The starting design is a minibinder of 86 residues that lays its first two helices against a surface made mostly of loops on its target, a DUF4275 family protein from an unclassified Exiguobacterium. All structures and outcomes described here are computed, and none comes from a laboratory measurement.

Target sequence: MEQLIRQLTFKRVGVTLVESGGRLLRERWRNTFLDEGRQVRPFLWEQLLESDVKGTKADDAFNRAKTWKCYLFFESSTDIAILDFSQSKLVKRSDFVVWESEYADLYIVDEHMTWTYVVPHEQEYGPYFIKRIKGEPK

Starting binder sequence: GLKPVPEIEKIFFKPLKKYFLEGGLSKEEIQKEWSKISRKFREKREKMGIGNEITIEEALKIYKEVAKEDPALAKALKKVEKELLQ

Here is the predicted structure of the unmutated complex.
């Protein structure tokens, strides 16, 4: 995770590593943002609810939504972090692209599970931004 | 045995990354190379009807097919194959 931390710190994002709770975080996120009909697909980012907010539109939406407490988790690592964007510069997809394969697919979600920003390692796809309104059907 | 596809890609990319560096690719080039390899792997896996689980042996066969179009992968994969079959 060293490369990712350096890139985010350069953008003034606070990064706090978390040692536990990742299973519950991932379960809550999955229940909120995945399409049940797509769960046969291998990667979580392939299973997302349909969204028209992708690419640079997703970066713009994320920059408007990001807060002092967001959770970061990964496809291929059990590591999790808390991200603080309260003093950050604007970010874009390239700030989350790393050569460390364990961290190459990443997922950011707000504390209340109201939105997620998703960066797949396949650069032709995403990033995605999905917003969920409490009580609305998927 | 069978393993989830994301785990398989992690297993292969960890040693591939080392050999891409030894072959002269920059970190930025490796990021782009991985993206391309992963896409082609997915495309071939889907054409074969393989779902979200695969064996290391079957994945290696697919990566070898991708390598026919990718000299950097072909070179690195020979070294990775030796490590994986031990």

The binder's helix 1 runs from the target's P42 and F43, past S76 and S101, to W99. Helix 2 also reaches the target's W99, then follows its loop from H121 to Y125.

The first design changes K to M at position 10 in helix 1, R to K at position 39 in helix 2, and D to N at position 70 in a loop. Predicted affinity increases. K10 hydrogen-bonds to the backbone of target S76, whereas M10 rests against S76 and S101. K39 preserves the salt bridge to target E124, and position 70 makes no lasting contact with either residue. The binder's K14 also gains a salt bridge to target E102, and its K17 gains hydrogen bonds to target S101 and the W99 backbone. No single mutation can take the credit, and all three are carried forward.

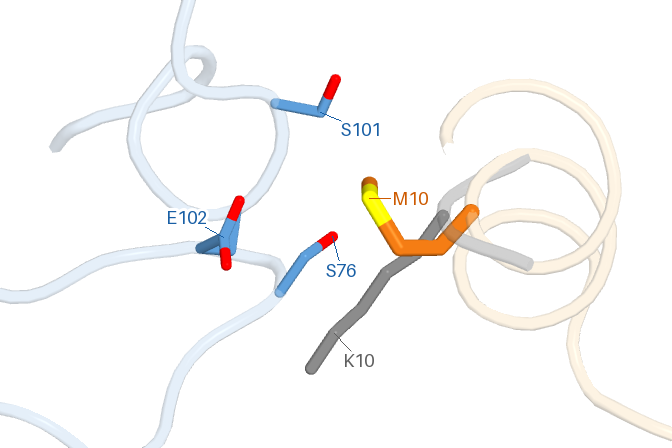
K to M at position 10 near target S76, S101 and E102, with the old side chain in gray, the new one in orange and target residues in blue. Only one of the repeated predictions is pictured each time, with dashes for its possible hydrogen bonds; only those that persist from model to model count as bonds in the text.

The next design has E to A at position 9 and M to R at position 10 in helix 1, plus R to N at position 45 in helix 2. It scores below the best design so far. A9 and N45 hardly reach target F43 and P42, which their longer predecessors cover, and R10 leaves target S76 and S101 for E102. The binder's R42 trades its contact with target Y125 for F43 and a salt bridge to E46. Thinner packing may contribute to the loss.

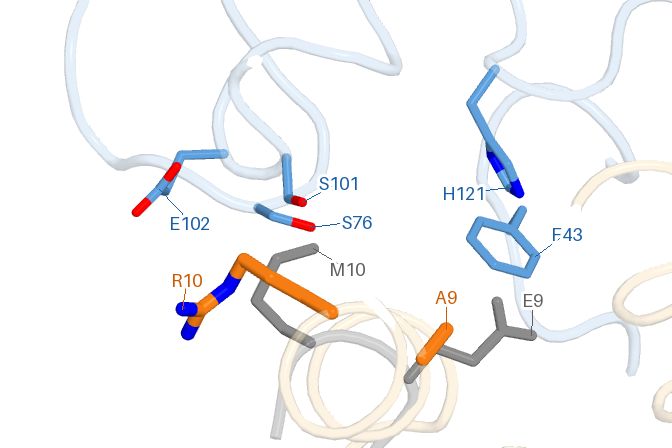
M to R at position 10 and E to A at position 9, with target F43, S76, S101, E102 and H121.

Three helix 2 mutations follow: S to K at position 38, R to Y at position 42 and R to I at position 45. Predicted affinity falls sharply, and the binder cannot be placed reliably. Beforehand, S38 hydrogen-bonds to target H121, R42 binds target E122 and Y125, and R45 lies on target P42. Crowding at 38 and lost charge at 42 are both plausible causes.

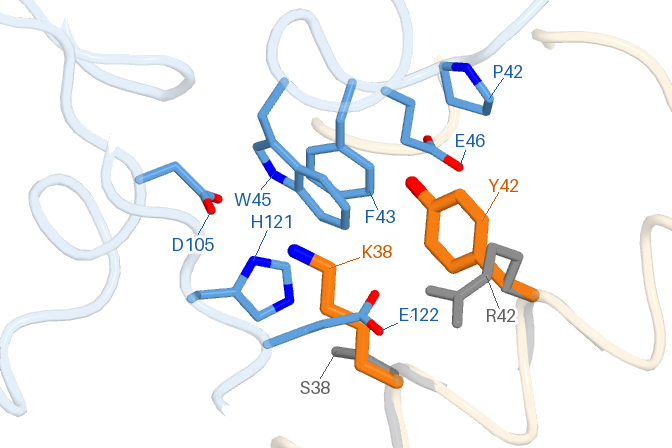
S to K at position 38 and R to Y at position 42, overlaid on the earlier pose near target W45, E46, H121 and E122.

Q to L at position 31, in helix 2, is predicted to be strongly beneficial. Glutamine touches target V97 and hydrogen-bonds to the V98 backbone, while leucine settles against target W99. A nonpolar side chain on the tryptophan ring appears to be worth more than that hydrogen bond, even though the binder's W34 also loses contact with target H121. L31 joins the best design so far.

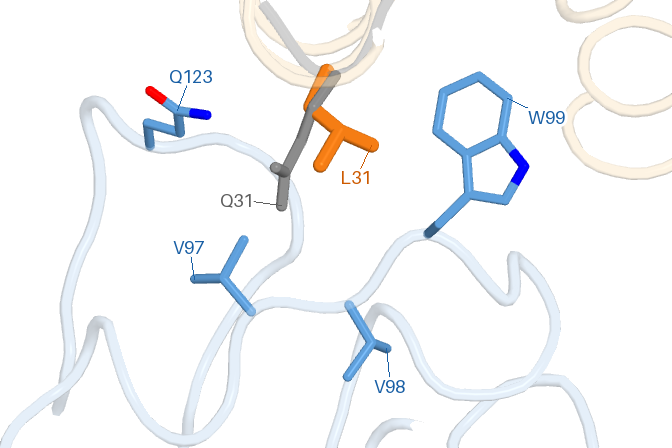
Q to L at position 31, with target V97, V98, W99 and Q123.

With K to E at position 27, also in helix 2, predicted affinity decreases steeply. Lysine lies against target W99, but glutamate only grazes target R30, and the binder's S38 stops packing against target H121. Lysine's long chain and positive charge can both suit an aromatic ring, which may explain why a shorter, acidic residue fares poorly.

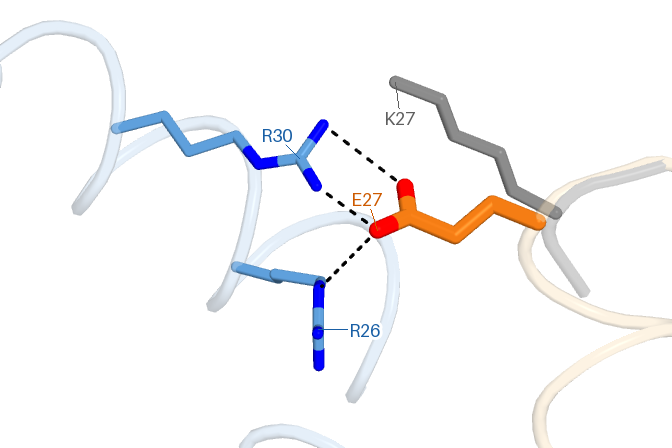
K to E at position 27, with the earlier binder overlaid on the new pose near target R26 and R30.

Another design combines M to P at position 10 and K to Y at position 17, in helix 1, with R to E at position 42 in helix 2. It is predicted to bind much worse, with no dependable placement. Each change carries a risk. Proline can disrupt the helix beside target S101, tyrosine lacks the amine that lysine offers to target W99 and S101, and glutamate puts a negative charge where target E122 had a positive partner.

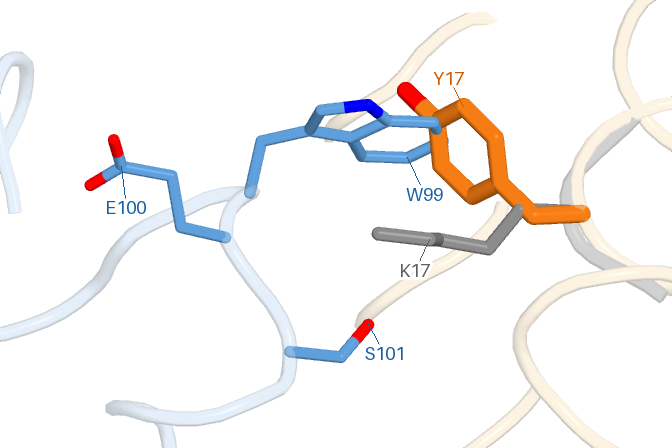
K to Y at position 17, overlaid on the earlier pose beside target W99, E100 and S101.

I to Q at position 50, in a binder loop, is predicted to be neutral. Neither side chain holds a steady contact with the target, which probably explains the tolerance. A hydrogen bond appears between the binder's S38 and target E122 without clear benefit, and I50 stays.

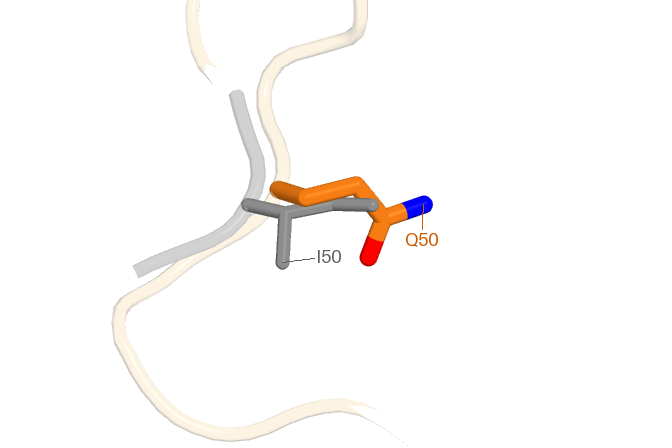
I to Q at position 50, with no target residue close enough to be drawn.

A design with K to I at position 17 in helix 1, and S to K at position 35 and S to N at position 38 in helix 2, scores far below the best design so far. Its position on the target is uncertain. The original serines sit close to the target loop, S35 bonding to the Q123 backbone and S38 to H121, so larger residues may not fit. However, K17's hydrogen bonds are removed at the same time.

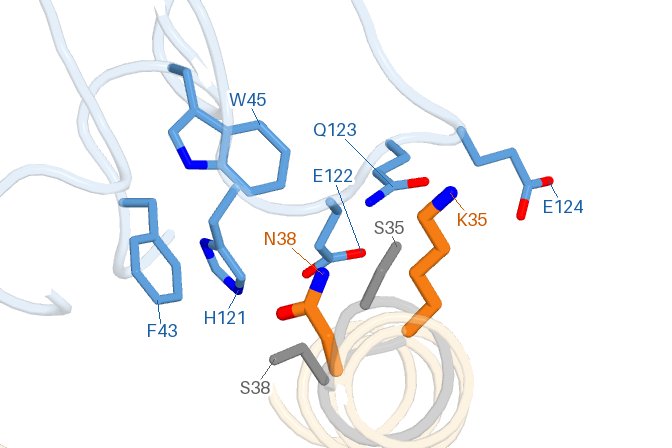
S to N at position 38 and S to K at position 35, overlaid on the earlier pose near target H121, E122, Q123 and E124.

R to Q at position 42 alone is predicted to be severely deleterious. Arginine reaches from helix 2 to form a salt bridge with target E122 and a hydrogen bond with Y125, and with glutamine no convincing complex emerges. Polarity alone seems insufficient, as glutamine lacks both arginine's charge and its reach.

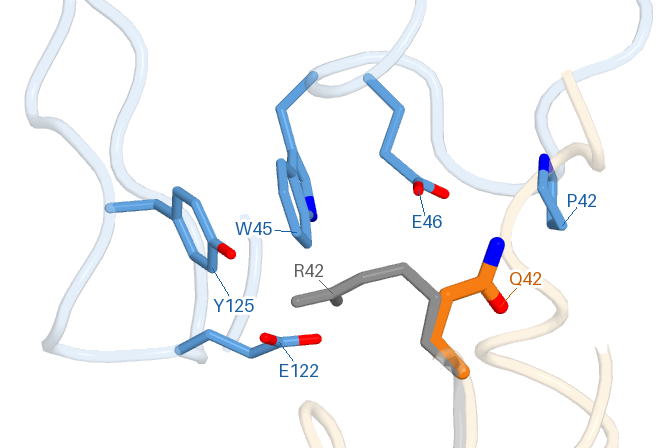
R to Q at position 42, overlaid on the earlier pose with target P42, W45, E46, E122 and Y125.

Predicted affinity falls with M to H at position 10. Histidine keeps methionine's contacts with target S101 and E102 and adds a hydrogen bond to S101. Further along helix 1, though, K14 loses its salt bridge to target E102 and K17 its bond to S101. Flexible methionine may accommodate these neighbours better than a rigid ring does.

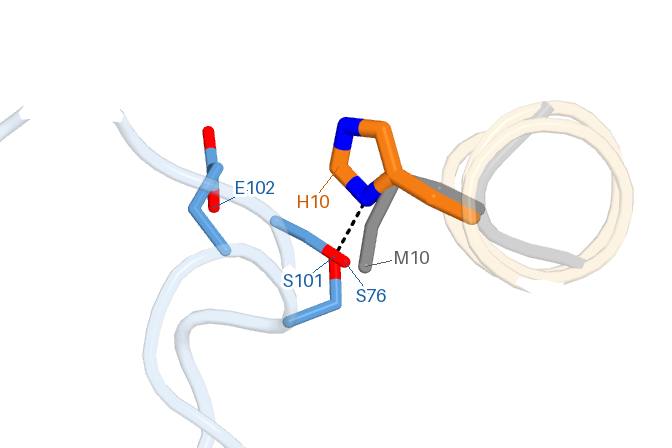
M to H at position 10, with target S76, S101 and E102.

Taken by itself, K to I at position 17 is predicted to bind worse. Lysine lies along target W99 and hydrogen-bonds to its backbone and to S101, whereas isoleucine scarcely meets either residue. The binder's I30 also leaves W99, while L31 picks up target V97. This helix 1 position seems to need length and a polar tip.

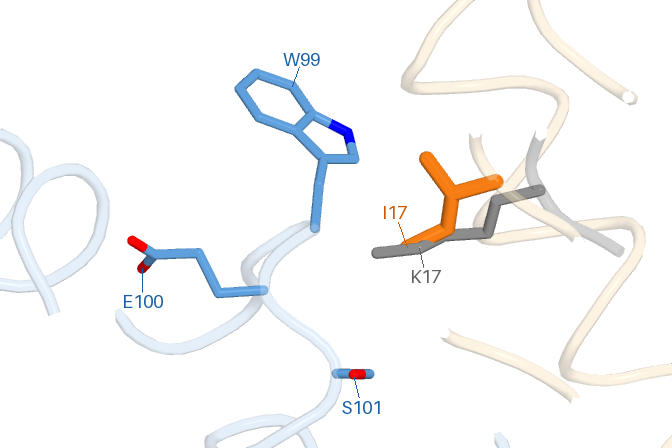
K to I at position 17, with target W99, E100 and S101.

K to R at position 17 in helix 1 comes next, with S to D at position 35 and R to Y at position 45 in helix 2. Predicted affinity decreases greatly, and no reliable pose is found. Arginine keeps the positive charge beside target W99 but is bulkier, aspartate brings an acid near target E122, and tyrosine alters the surface offered to target P42. Their effects cannot be separated.

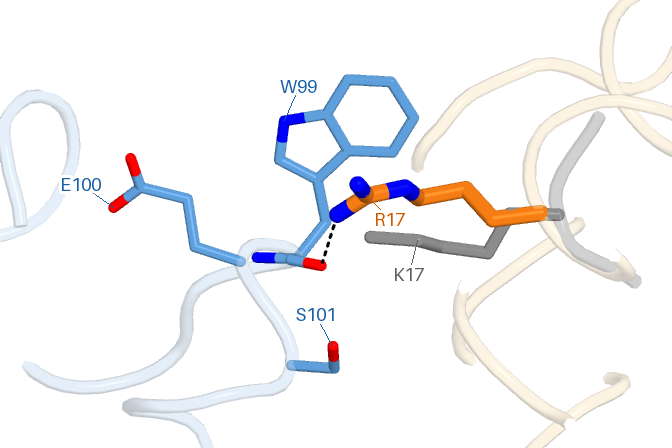
K to R at position 17, with target W99, E100 and S101.

In helix 2, K to L at position 27, K to N at position 32 and S to K at position 38 are together predicted to be highly deleterious. The binder has no trustworthy placement. K32 only brushes target Q123 to begin with, so suspicion falls more on the loss of K27 from target W99 or on added bulk beside target H121 and E122.

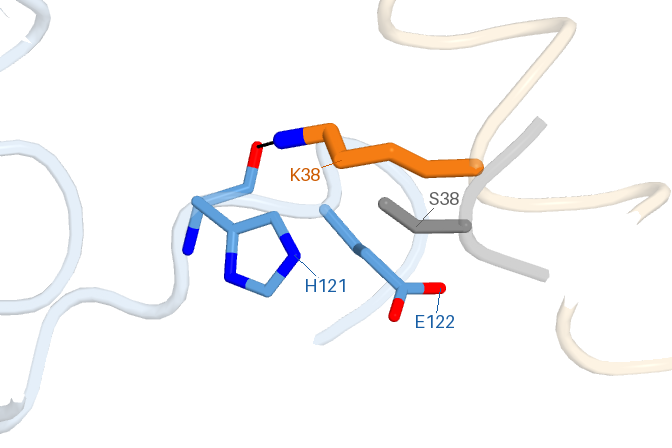
S to K at position 38, with target H121 and E122.

When the only change is R to L at position 42, predicted affinity drops a long way and the pose is again unresolved. Leucine can supply neither the salt bridge to target E122 nor the hydrogen bond to Y125. Together with the glutamine result, this suggests that helix 2 depends on a long, positive side chain here.

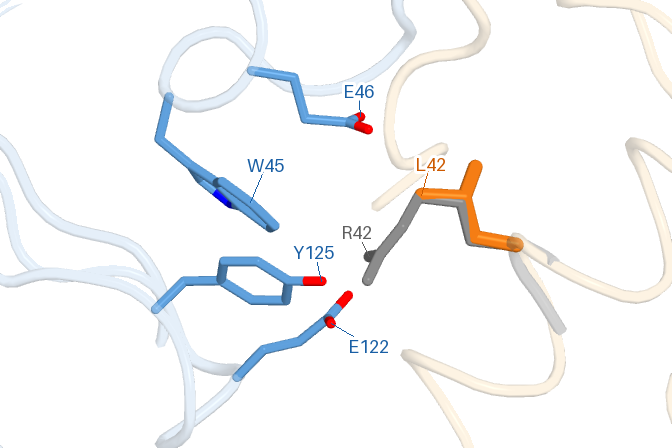
R to L at position 42, overlaid on the earlier pose with target W45, E46, E122 and Y125.

E to H at position 9, in helix 1, scores above the best design so far and is kept. Both residues lie against target F43, but histidine offers a ring to the phenylalanine and removes a negative charge. The binder's V5 also gains contact with F43, while S38 exchanges packing on target H121 for a hydrogen bond to E122. A better fit around F43 is a plausible explanation.

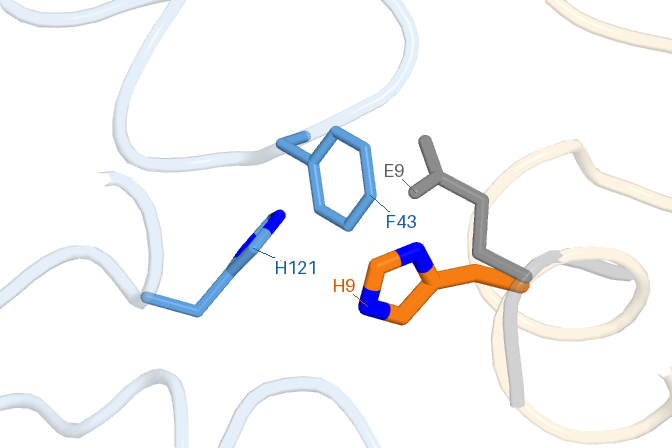
E to H at position 9, with target F43 and H121.

A further design makes V to L at position 5 in helix 1, R to H at position 42 in helix 2, and N to W at position 52 in a loop. It is predicted to bind far worse and finds no credible pose. V5 and N52 both touch target P42, where larger residues might crowd. Losing R42's hold on target E122 and Y125 could be enough, given the single mutations there.

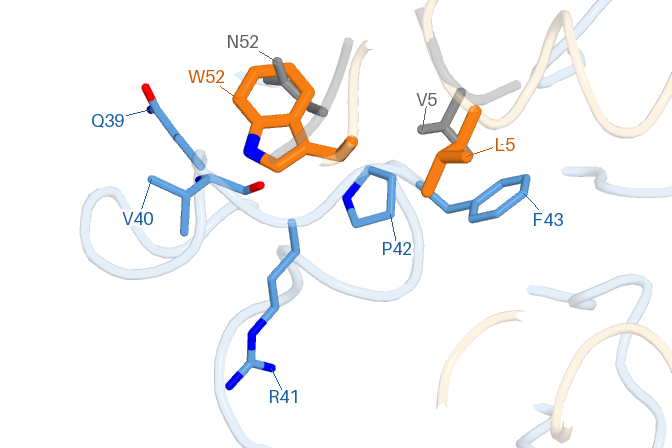
N to W at position 52 and V to L at position 5, with target Q39, V40, R41, P42 and F43.

The best design overall carries H9, M10, L31, K39 and N70. Its predicted affinity is far above that of the starting design, and its interface is modelled with confidence.

Final binder sequence: GLKPVPEIHMIFFKPLKKYFLEGGLSKEEILKEWSKISKKFREKREKMGIGNEITIEEALKIYKEVAKENPALAKALKKVEKELLQ

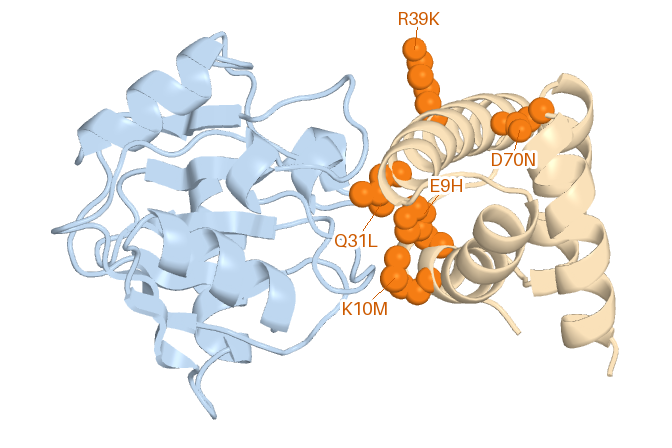
The whole final complex, with the target in pale blue, the binder in pale orange and side chains that differ from the start as orange spheres.

For this target, the predictions favor arginine at binder position 42, facing target E122 and Y125. Around target W99 they favor leucine at 31 and lysines at 17 and 27. Histidine at 9 suits target F43 better than glutamate, and methionine at 10 suits the S101 region better than histidine. The binder's K14 and K39 pair with target E102 and E124, though neither is tested alone. Small serines at 35 and 38 look safest beside the target's H121 to Q123 stretch, but that evidence comes only from combined mutations. The predictions argue against replacing R42, putting an acid at 27, or giving up the long, hydrogen-bonding side chain at 17.